Side-chain changes in a nanobody against a T9SS type A sorting domain-containing protein

The target is a T9SS type A sorting domain-containing protein from Chitinophagaceae, possibly just one domain of it.

Target sequence: MINEVLVNPDPFTNAFTLEINCNQNLHAIVRLINAEDRIVKLFSWYLLKGANITSIEDISSTVGGKCRLDVINQDGTLLHTIDVTQSN

Starting nanobody, numbered sequentially along the chain like the target: QVQLVESGGGLVQAGGSLRLSCAASGRTFSLYMMGWFRQAQGKEREFVATINLDDGFTYYTNSVKGRFTISRDDATNTVYLQMNSLKPEDTAIYYCAAVDPRGRPIPLTPSGFDYWGQGTQVTVSS

Predicted structure:
């Protein structure tokens, strides 16, 4: 399914490059949850086999700290999750 | 150009059901995803549900999971939102939205969608 999820930079300030590597085509929902447990980014992404790369921008920096980036399928099953750190 | 027309809104008692329809016309053959947003008085327009038109992938905001179902009729280019177990907090103007194909993420926010209907009012009384 999902081979790896990479975020650069980590720590990030208000943006990062997201790379998702997968072994098959699949629809996913990606969400970024901030240190206050609030979803601050939520998007739909049809992932193609191989590397999928995008920029995530305009991320609120008011709280900073440990964030979680989740990749989930249509029934809410968690396919992958990573911790990433936001600098103030 | 794509045009979206919502229908099916109205007044309903809490616990009741409504079915919203969104008919798409124009250059609809290339549409990638359609969905529903809603805007309560004094609040920002928020995501409710989406469906990908090529494979039927669906996703719902947490507050409506288990109560709302998005579906489509391929023959008529119509998308539906079946709303069951309605609550007063579901009161809002409901907007249909659609987006063209792209090979990148689609934010589930108003800025992520290209085409919009005029909205249909849903009012849930207690």
């Amino acid at each position: 399914m999902i081979n790896e999820v990479l975020v650069n930079p980590d720590p990030f300030t208000n943006a990062f490059t997201l790379e998702i590597n997968c072994n098959q085509n699949l629809h996913a929902i990606v969400r970024l949850i901030n240190a206050e447990d609030r979803i601050v980014k939520l998007f739909s992404w049809y992932l193609l086999k191989g590397a999928n790369i995008t920029s995530i921008e305009d991320i609120s920096s008011t709280v900073g700290g440990k964030c979680r980036l989740d990749v989930i399928n249509q029934d809410g099953t968690l396919l992958h999750t990573i911790d990433v750190t936001q600098s103030n | 150009q794509v045009q979206l027309v919502e229908s099916g809104g109205g007044l309903v008692q809490a616990g009741g059901s409504l079915r919203l329809s969104c008919a798409a016309s124009g250059r609809t053959f290339s549409l990638y995803m359609m969905g529903w947003f809603r805007q309560a008085q004094g609040k920002e327009r928020e995501f409710v549900a989406t469906i990908n038109l090529d494979d039927g992938f669906t996703y719902y905001t947490n507050s409506v999971k288990g109560r709302f179902t998005i579906s489509r009729d391929d023959a008529t280019n119509t998308v539906y939102l079946q709303m069951n177990s309605l609550k007063p907090e579901d009161t809002a103007i409901y907007y249909c939205a659609a987006v063209d194909p792209r090979g990148r993420p689609i934010p589930l926010t108003p800025s992520g969608f290209d085409y919009w209907g005029q909205g249909t009012q849903v009012t849930v009384s207690s």

All structures and binding effects here are computed, not measured, and may be mistaken.

The first variant puts leucine in place of the nanobody's Tyr59 and lysine in place of Pro105. The result is a large predicted loss. In the parent sequence, Tyr59 in CDR2 rests against the target's Ile29, Leu42 and Ile72, while Pro105 in CDR3 lies on its Phe43, Trp45 and Thr54. The variant has no reliable bound structure, but a shorter side chain at one largely hydrophobic patch and a charge at the other could both interfere.

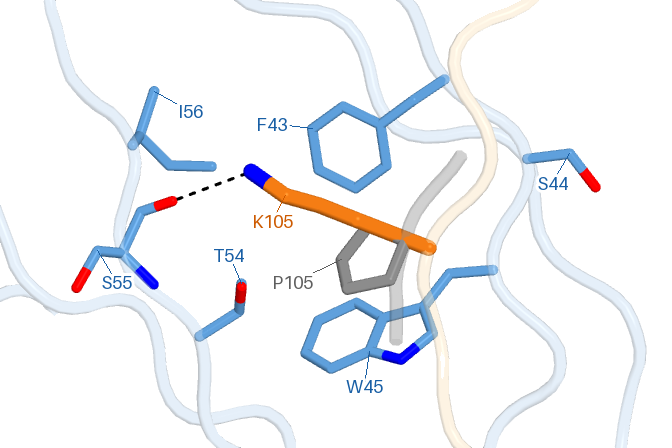
Lysine in place of Pro105 near the target's Phe43, Trp45 and Thr54, with the old side chain gray, the new one orange and target residues blue. Only one of the repeated predictions is pictured each time, with dashes for its possible hydrogen bonds; the text counts only contacts that most of the models share.

Arginine in place of Met33, with methionine in place of Phe57, is expected to hurt considerably. Met33 in CDR1 originally touches the target's Ser44, and Phe57 in CDR2 spreads across its His27, Ala28, Ile29, Asn73 and Gln74. How this variant would sit is uncertain. A flexible methionine may be a poor substitute for a flat ring, and arginine may be hard to fit beside Ser44.

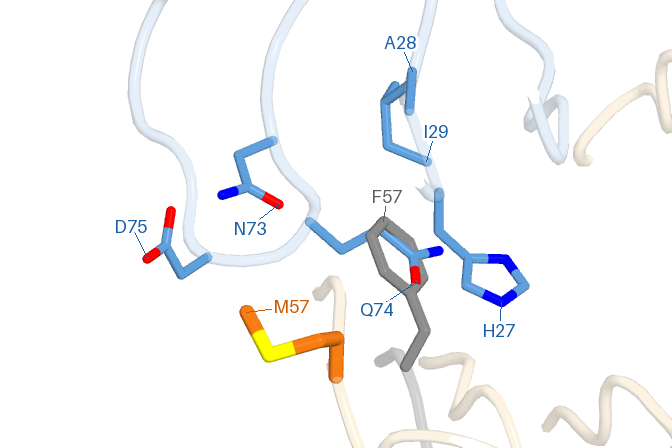
Methionine in place of Phe57, with the target's His27, Ile29, Asn73 and Gln74.

With isoleucine in place of Pro105 and threonine in place of Pro107, the modelled interaction stays about the same. Isoleucine covers the same target residues as Pro105, suggesting that another nonpolar side chain can serve here, and position 107 still only grazes the target's Leu42 and Phe43. The nanobody's Arg104 gains contacts with the target's Tyr46, Leu48 and Asn52, while Met33 loses its contact. With no net advantage, the parent sequence is kept.

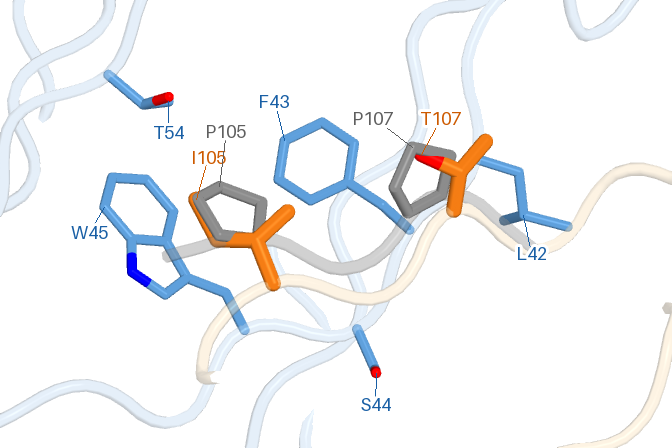
Isoleucine in place of Pro105 and threonine in place of Pro107, by the target's Leu42, Phe43, Trp45 and Thr54.

Valine in place of Tyr32 and leucine in place of Phe57 are together predicted to destabilize the complex. Tyr32 in CDR1 gives up only a faint contact with the target's His27 and Tyr46, but leucine keeps just Gln74 of the target residues the ring covered. The nanobody's Asp55 also loses its hydrogen bond to the target's His27, and Tyr59 leaves Ile72. The ring at 57 may therefore help position its CDR2 neighbors.

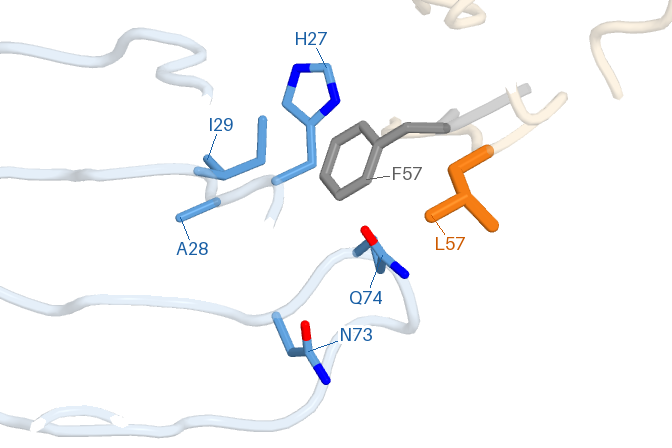
Leucine in place of Phe57, with the target's His27, Ile29 and Gln74.

Next come leucine in place of Tyr59 and isoleucine in place of Pro107, and the modelled interaction gets much weaker. No dependable binding arrangement emerges. Both variants with leucine at 59 fare this way, which hints that it cannot span the target's Ile29, Leu42 and Ile72 as tyrosine does, although each also carries a second change.

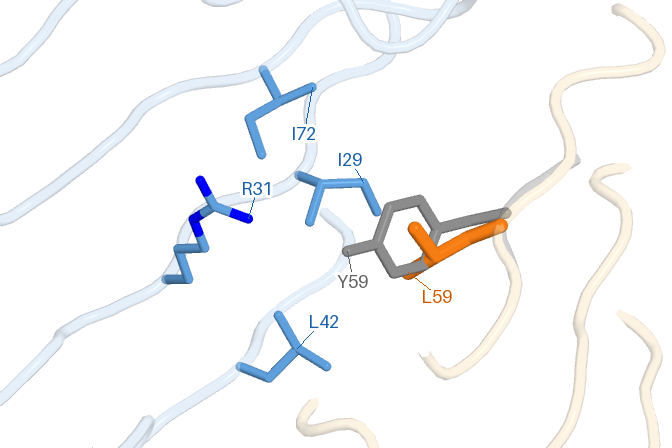
Leucine in place of Tyr59, near the target's Ile29, Leu42 and Ile72.

Asparagine in place of the nanobody's Asp54, with aspartate in place of Pro105, gives a predicted loss. Neither side chain at 54, in CDR2, makes lasting contact. Asp105 keeps proline's contacts and adds a hydrogen bond to the target's Thr54. That bond probably fails to repay the cost of drawing a carboxylate out of water and against the target's Phe43 and Trp45.

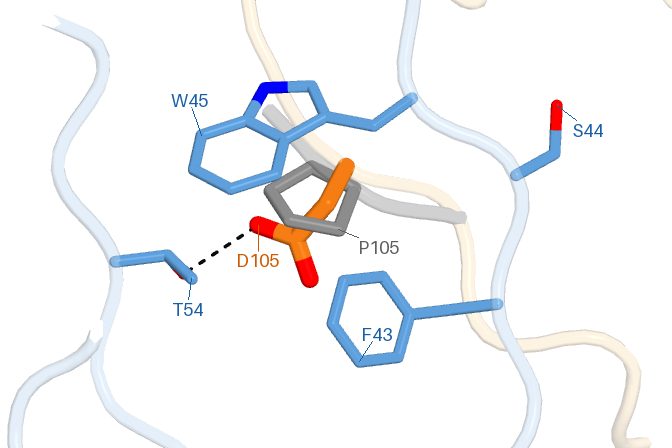
Aspartate in place of Pro105, beside the target's Phe43, Trp45 and Thr54.

Tryptophan in place of Ile106, isoleucine in place of Pro107 and isoleucine in place of Leu108 are predicted to destabilize the complex severely. In the parent sequence, this part of CDR3 pairs with a target strand through backbone hydrogen bonds, Ile106 to Ser44 and Leu108 to Leu42. Leu108 also nestles against the target's Leu42 and Phe43. The variant cannot be placed with confidence, perhaps because the new bulk and branching disturb that pairing.

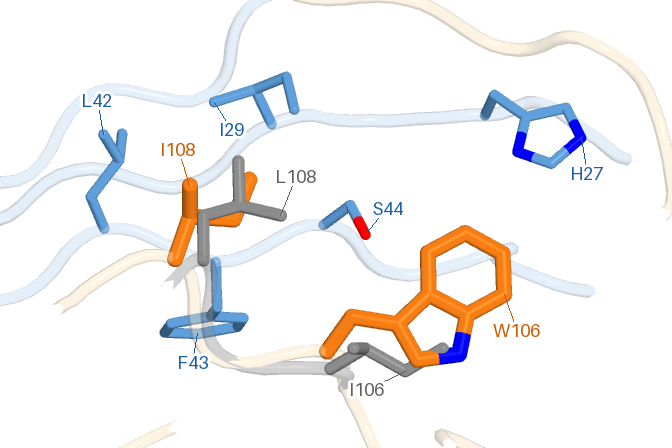
Isoleucine in place of Leu108 and tryptophan in place of Ile106, near the target's Leu42, Phe43 and Ser44.

A variant with phenylalanine in place of Tyr32, isoleucine in place of Pro107 and glutamate in place of Leu108 brings a large predicted loss. Its position on the target is again unresolved. Glutamate is a plausible cause, since it would put a charge against the target's nonpolar Leu42 and Phe43, but isoleucine at 107 has also appeared only in variants that fare poorly.

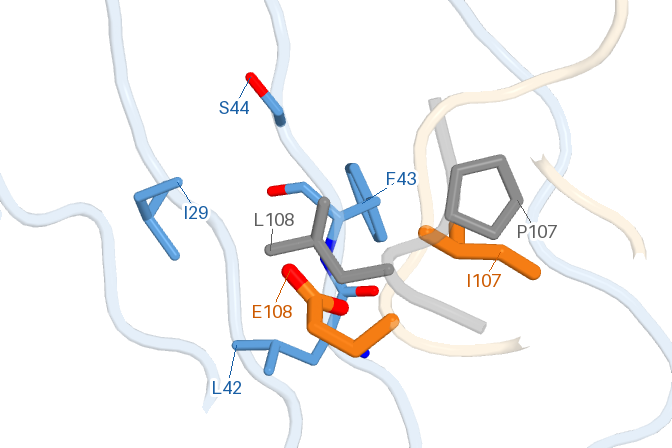
Glutamate in place of Leu108 and isoleucine in place of Pro107, laid onto the parent's pose by the target's Ile29, Leu42 and Phe43.

Glycine in place of Arg104, with glutamate in place of Pro107, is expected to help greatly. Where proline only brushed the target, Glu107 forms a salt bridge with its Lys41. Arg104 made marginal contact with the target's Ser44 and Trp45, so glycine sacrifices little and may let CDR3 bend more easily. The salt bridge is the most visible explanation, though neither change is tested alone. This variant becomes the parent sequence.

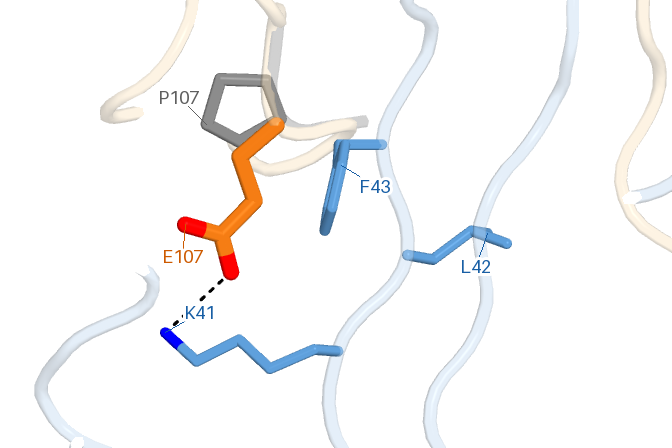
Glutamate in place of Pro107, with the target's Lys41, Leu42 and Phe43.

With phenylalanine in place of Tyr59 and serine in place of Pro105, the modelled interaction becomes far weaker. Phe59 retains the target's Ile29 and Leu42 but misses Ile72. Ser105 hydrogen-bonds to the target's Thr54, as aspartate did, yet offers little nonpolar surface to Phe43 and Trp45. A polar bond again seems a poor trade for hydrophobic contact, though the missing tyrosine hydroxyl may matter too.

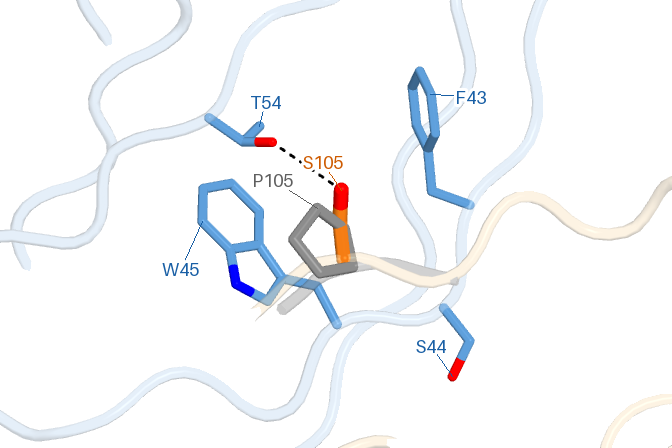
Serine in place of Pro105, beside the target's Phe43, Trp45 and Thr54.

Tyrosine in place of the nanobody's Phe29 and proline in place of Asp100 yield a predicted gain. Neither position, in CDR1 and CDR3 respectively, touches the target consistently before or after, so contacts do not explain the result. Proline might stiffen CDR3 in a useful shape. Both changes join the parent sequence.

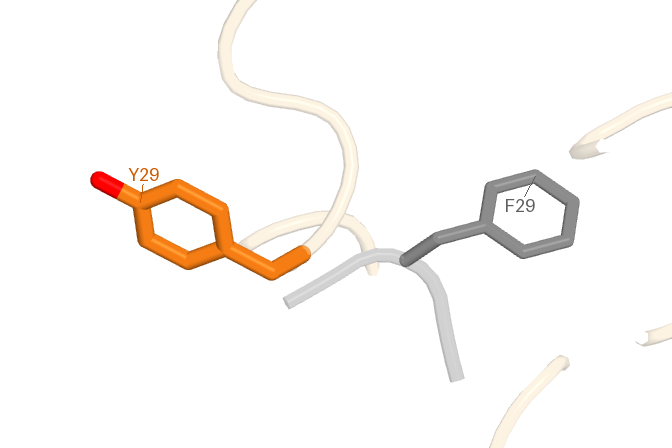
Tyrosine in place of the nanobody's Phe29, with no target residue close enough to draw.

Phenylalanine in place of both Tyr59 and Leu108 is expected to hurt substantially. This time Phe59 keeps all of tyrosine's partners. Phe108 preserves the backbone bond and reaches further, to the target's Ile29 and Ser44, while the nanobody's Met33 loses Ser44. Touching more residues need not mean fitting better: the larger ring may crowd the site, or the hydroxyl at 59 may play a role the contacts do not reveal.

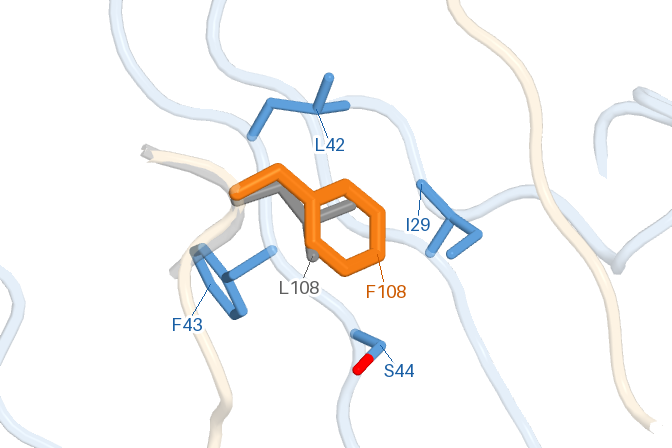
Phenylalanine in place of Leu108, among the target's Ile29, Leu42, Phe43 and Ser44.

Serine in place of the nanobody's Asn52, with tyrosine in place of Phe57, is predicted to destabilize the complex markedly. Asn52 in CDR2 leans on the target's His27, which the shorter serine hardly reaches. Tyr57 keeps the ring's contacts and adds a hydrogen bond to the backbone of the target's Gln74, evidently without offsetting whatever is lost.

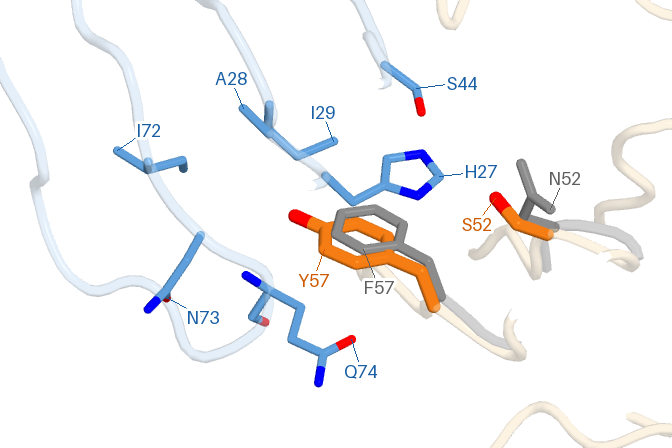
Tyrosine in place of Phe57 and serine in place of Asn52, by the target's His27, Ile29 and Gln74.

A variant carrying isoleucine in place of Asn52 and glycine in place of Ile106 shows a large predicted loss. Ile52 still touches the target's His27, and Gly106 keeps the backbone pairing with Ser44 and even gains a bond to it. However, the nanobody's Met33 parts from Ser44, and Glu107 no longer rests on the target's Phe43. Glycine may leave this stretch too flexible, and isoleucine may suit the polar histidine less well.

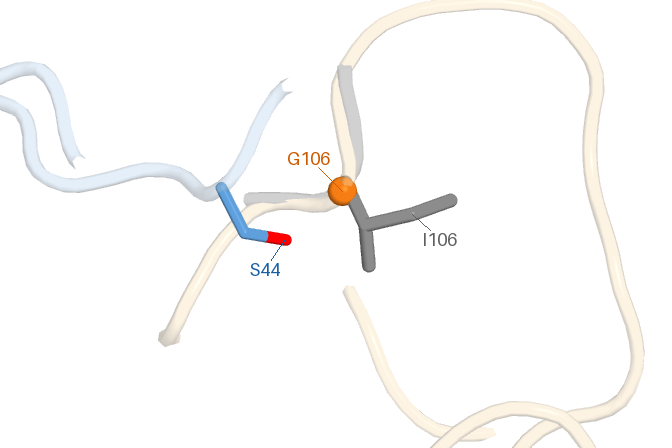
Glycine in place of Ile106, beside the target's Ser44.

With phenylalanine in place of Tyr32 and tyrosine in place of Phe57, the modelled interaction weakens sharply. Position 32 loses its slight hold on the target. Tyr57 again bonds to the backbone of the target's Gln74, and the nanobody's Thr58 gains a backbone bond to that residue, but Tyr59 loses the target's Ile72. Since both variants with Tyr57 fare poorly, its hydroxyl may pull CDR2 out of a better fit.

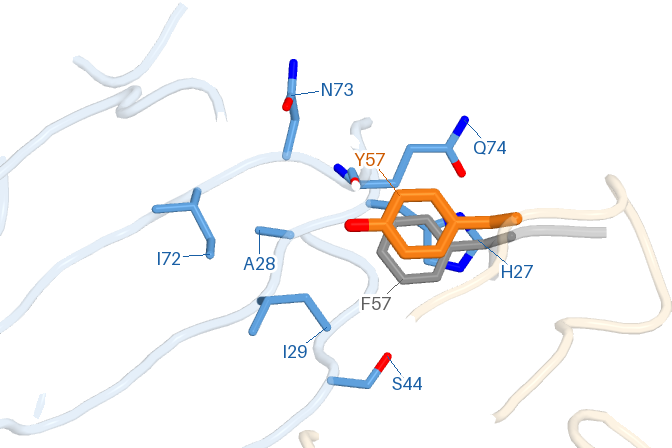
Tyrosine in place of Phe57, with the target's His27, Ile29, Ile72 and Gln74.

Glutamate in place of Met33, lysine in place of Pro101 and serine in place of Thr109 are together predicted to stabilize the complex. Glu33 hydrogen-bonds to the target's Ser44, which methionine merely touched, and the nanobody's Leu108 now reaches Ser44 too. A hydrogen-bond acceptor plausibly suits this polar spot. Positions 101 and 109 in CDR3 stay clear of the target, but could contribute indirectly. All three changes are carried forward.

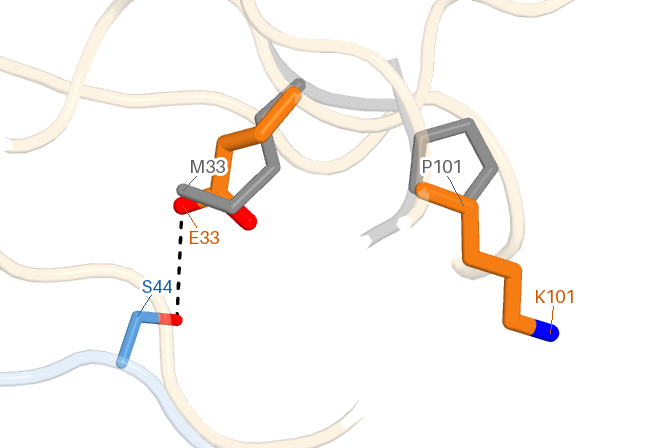
Glutamate in place of Met33 and lysine in place of Pro101, with the target's Ser44.

Valine in place of Pro105, glycine in place of Ile106 and isoleucine in place of Leu108 produce a large predicted loss. Valine keeps proline's partners and the backbone pairing survives, with Gly106 again adding a bond to the target's Ser44. Yet Ile108 falls short of Ser44, and Glu33 loses its hydrogen bond there. Glycine at 106 has now twice accompanied a lost contact from position 33, suggesting that Ile106 helps keep the loops aligned.

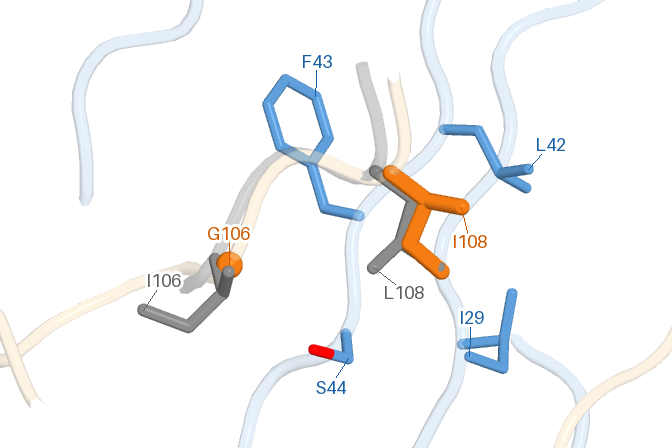
Isoleucine in place of Leu108 and glycine in place of Ile106, near the target's Leu42, Phe43 and Ser44.

Leucine in place of Thr58, with phenylalanine in place of Ile106, is expected to hurt. In the parent sequence, Thr58 in CDR2 hydrogen-bonds to the target's Gln74, which leucine only skims. Phe106 maintains the backbone pairing with the target's Ser44, but the bond from Glu33 disappears. These lost polar contacts probably contribute to the decline, and the parent sequence stands.

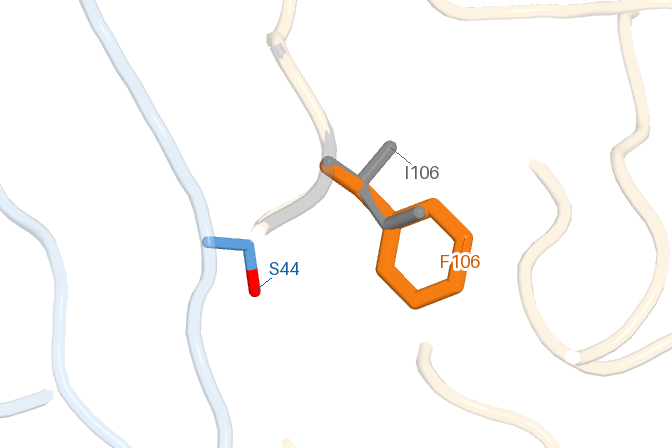
Phenylalanine in place of Ile106, beside the target's Ser44.

The best design overall carries Tyr29, Glu33, Pro100, Lys101, Gly104, Glu107 and Ser109. It has a confidently modelled interface and a large predicted gain over the starting nanobody.

Final sequence: QVQLVESGGGLVQAGGSLRLSCAASGRTYSLYEMGWFRQAQGKEREFVATINLDDGFTYYTNSVKGRFTISRDDATNTVYLQMNSLKPEDTAIYYCAAVPKRGGPIELSPSGFDYWGQGTQVTVSS

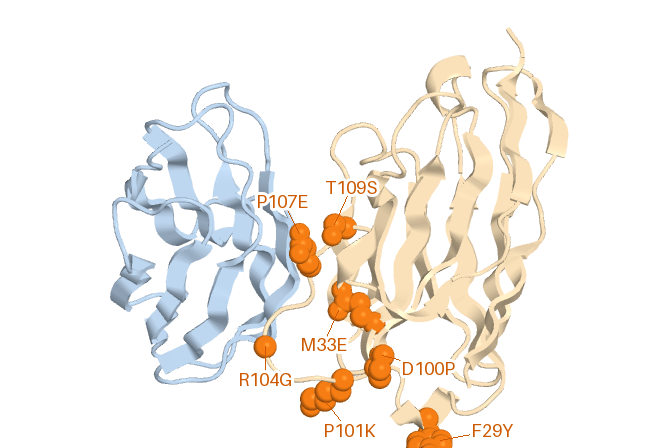
The whole final complex, with the target pale blue, the nanobody pale orange and side chains that differ from the start as orange spheres.

For this target, the predictions favor a CDR3 whose backbone pairs with the target's Leu42 and Ser44, with isoleucine at 106 and leucine at 108. Position 105 is best left nonpolar, as proline or perhaps isoleucine, against the target's Phe43 and Trp45. In CDR2 they favor Phe57 over the target's His27 and Ile29, and Tyr59 over its Ile29, Leu42 and Ile72, while the framework's Phe47 also meets Leu42. The favored polar pairings are the nanobody's Glu107 with the target's Lys41, Glu33 with Ser44, Thr58 with Gln74, and Asn52 and Asp55 with His27.

The predictions argue against charged or small polar side chains at 105, a charge or different shape at 108, glycine or large rings at 106, and even conservative replacements at 57 and 59. Because the changes always come in groups, these preferences are inferences. Taken together, they favor keeping the hydrophobic contacts and backbone pairing intact, and adding charged side chains where the target offers a complementary partner.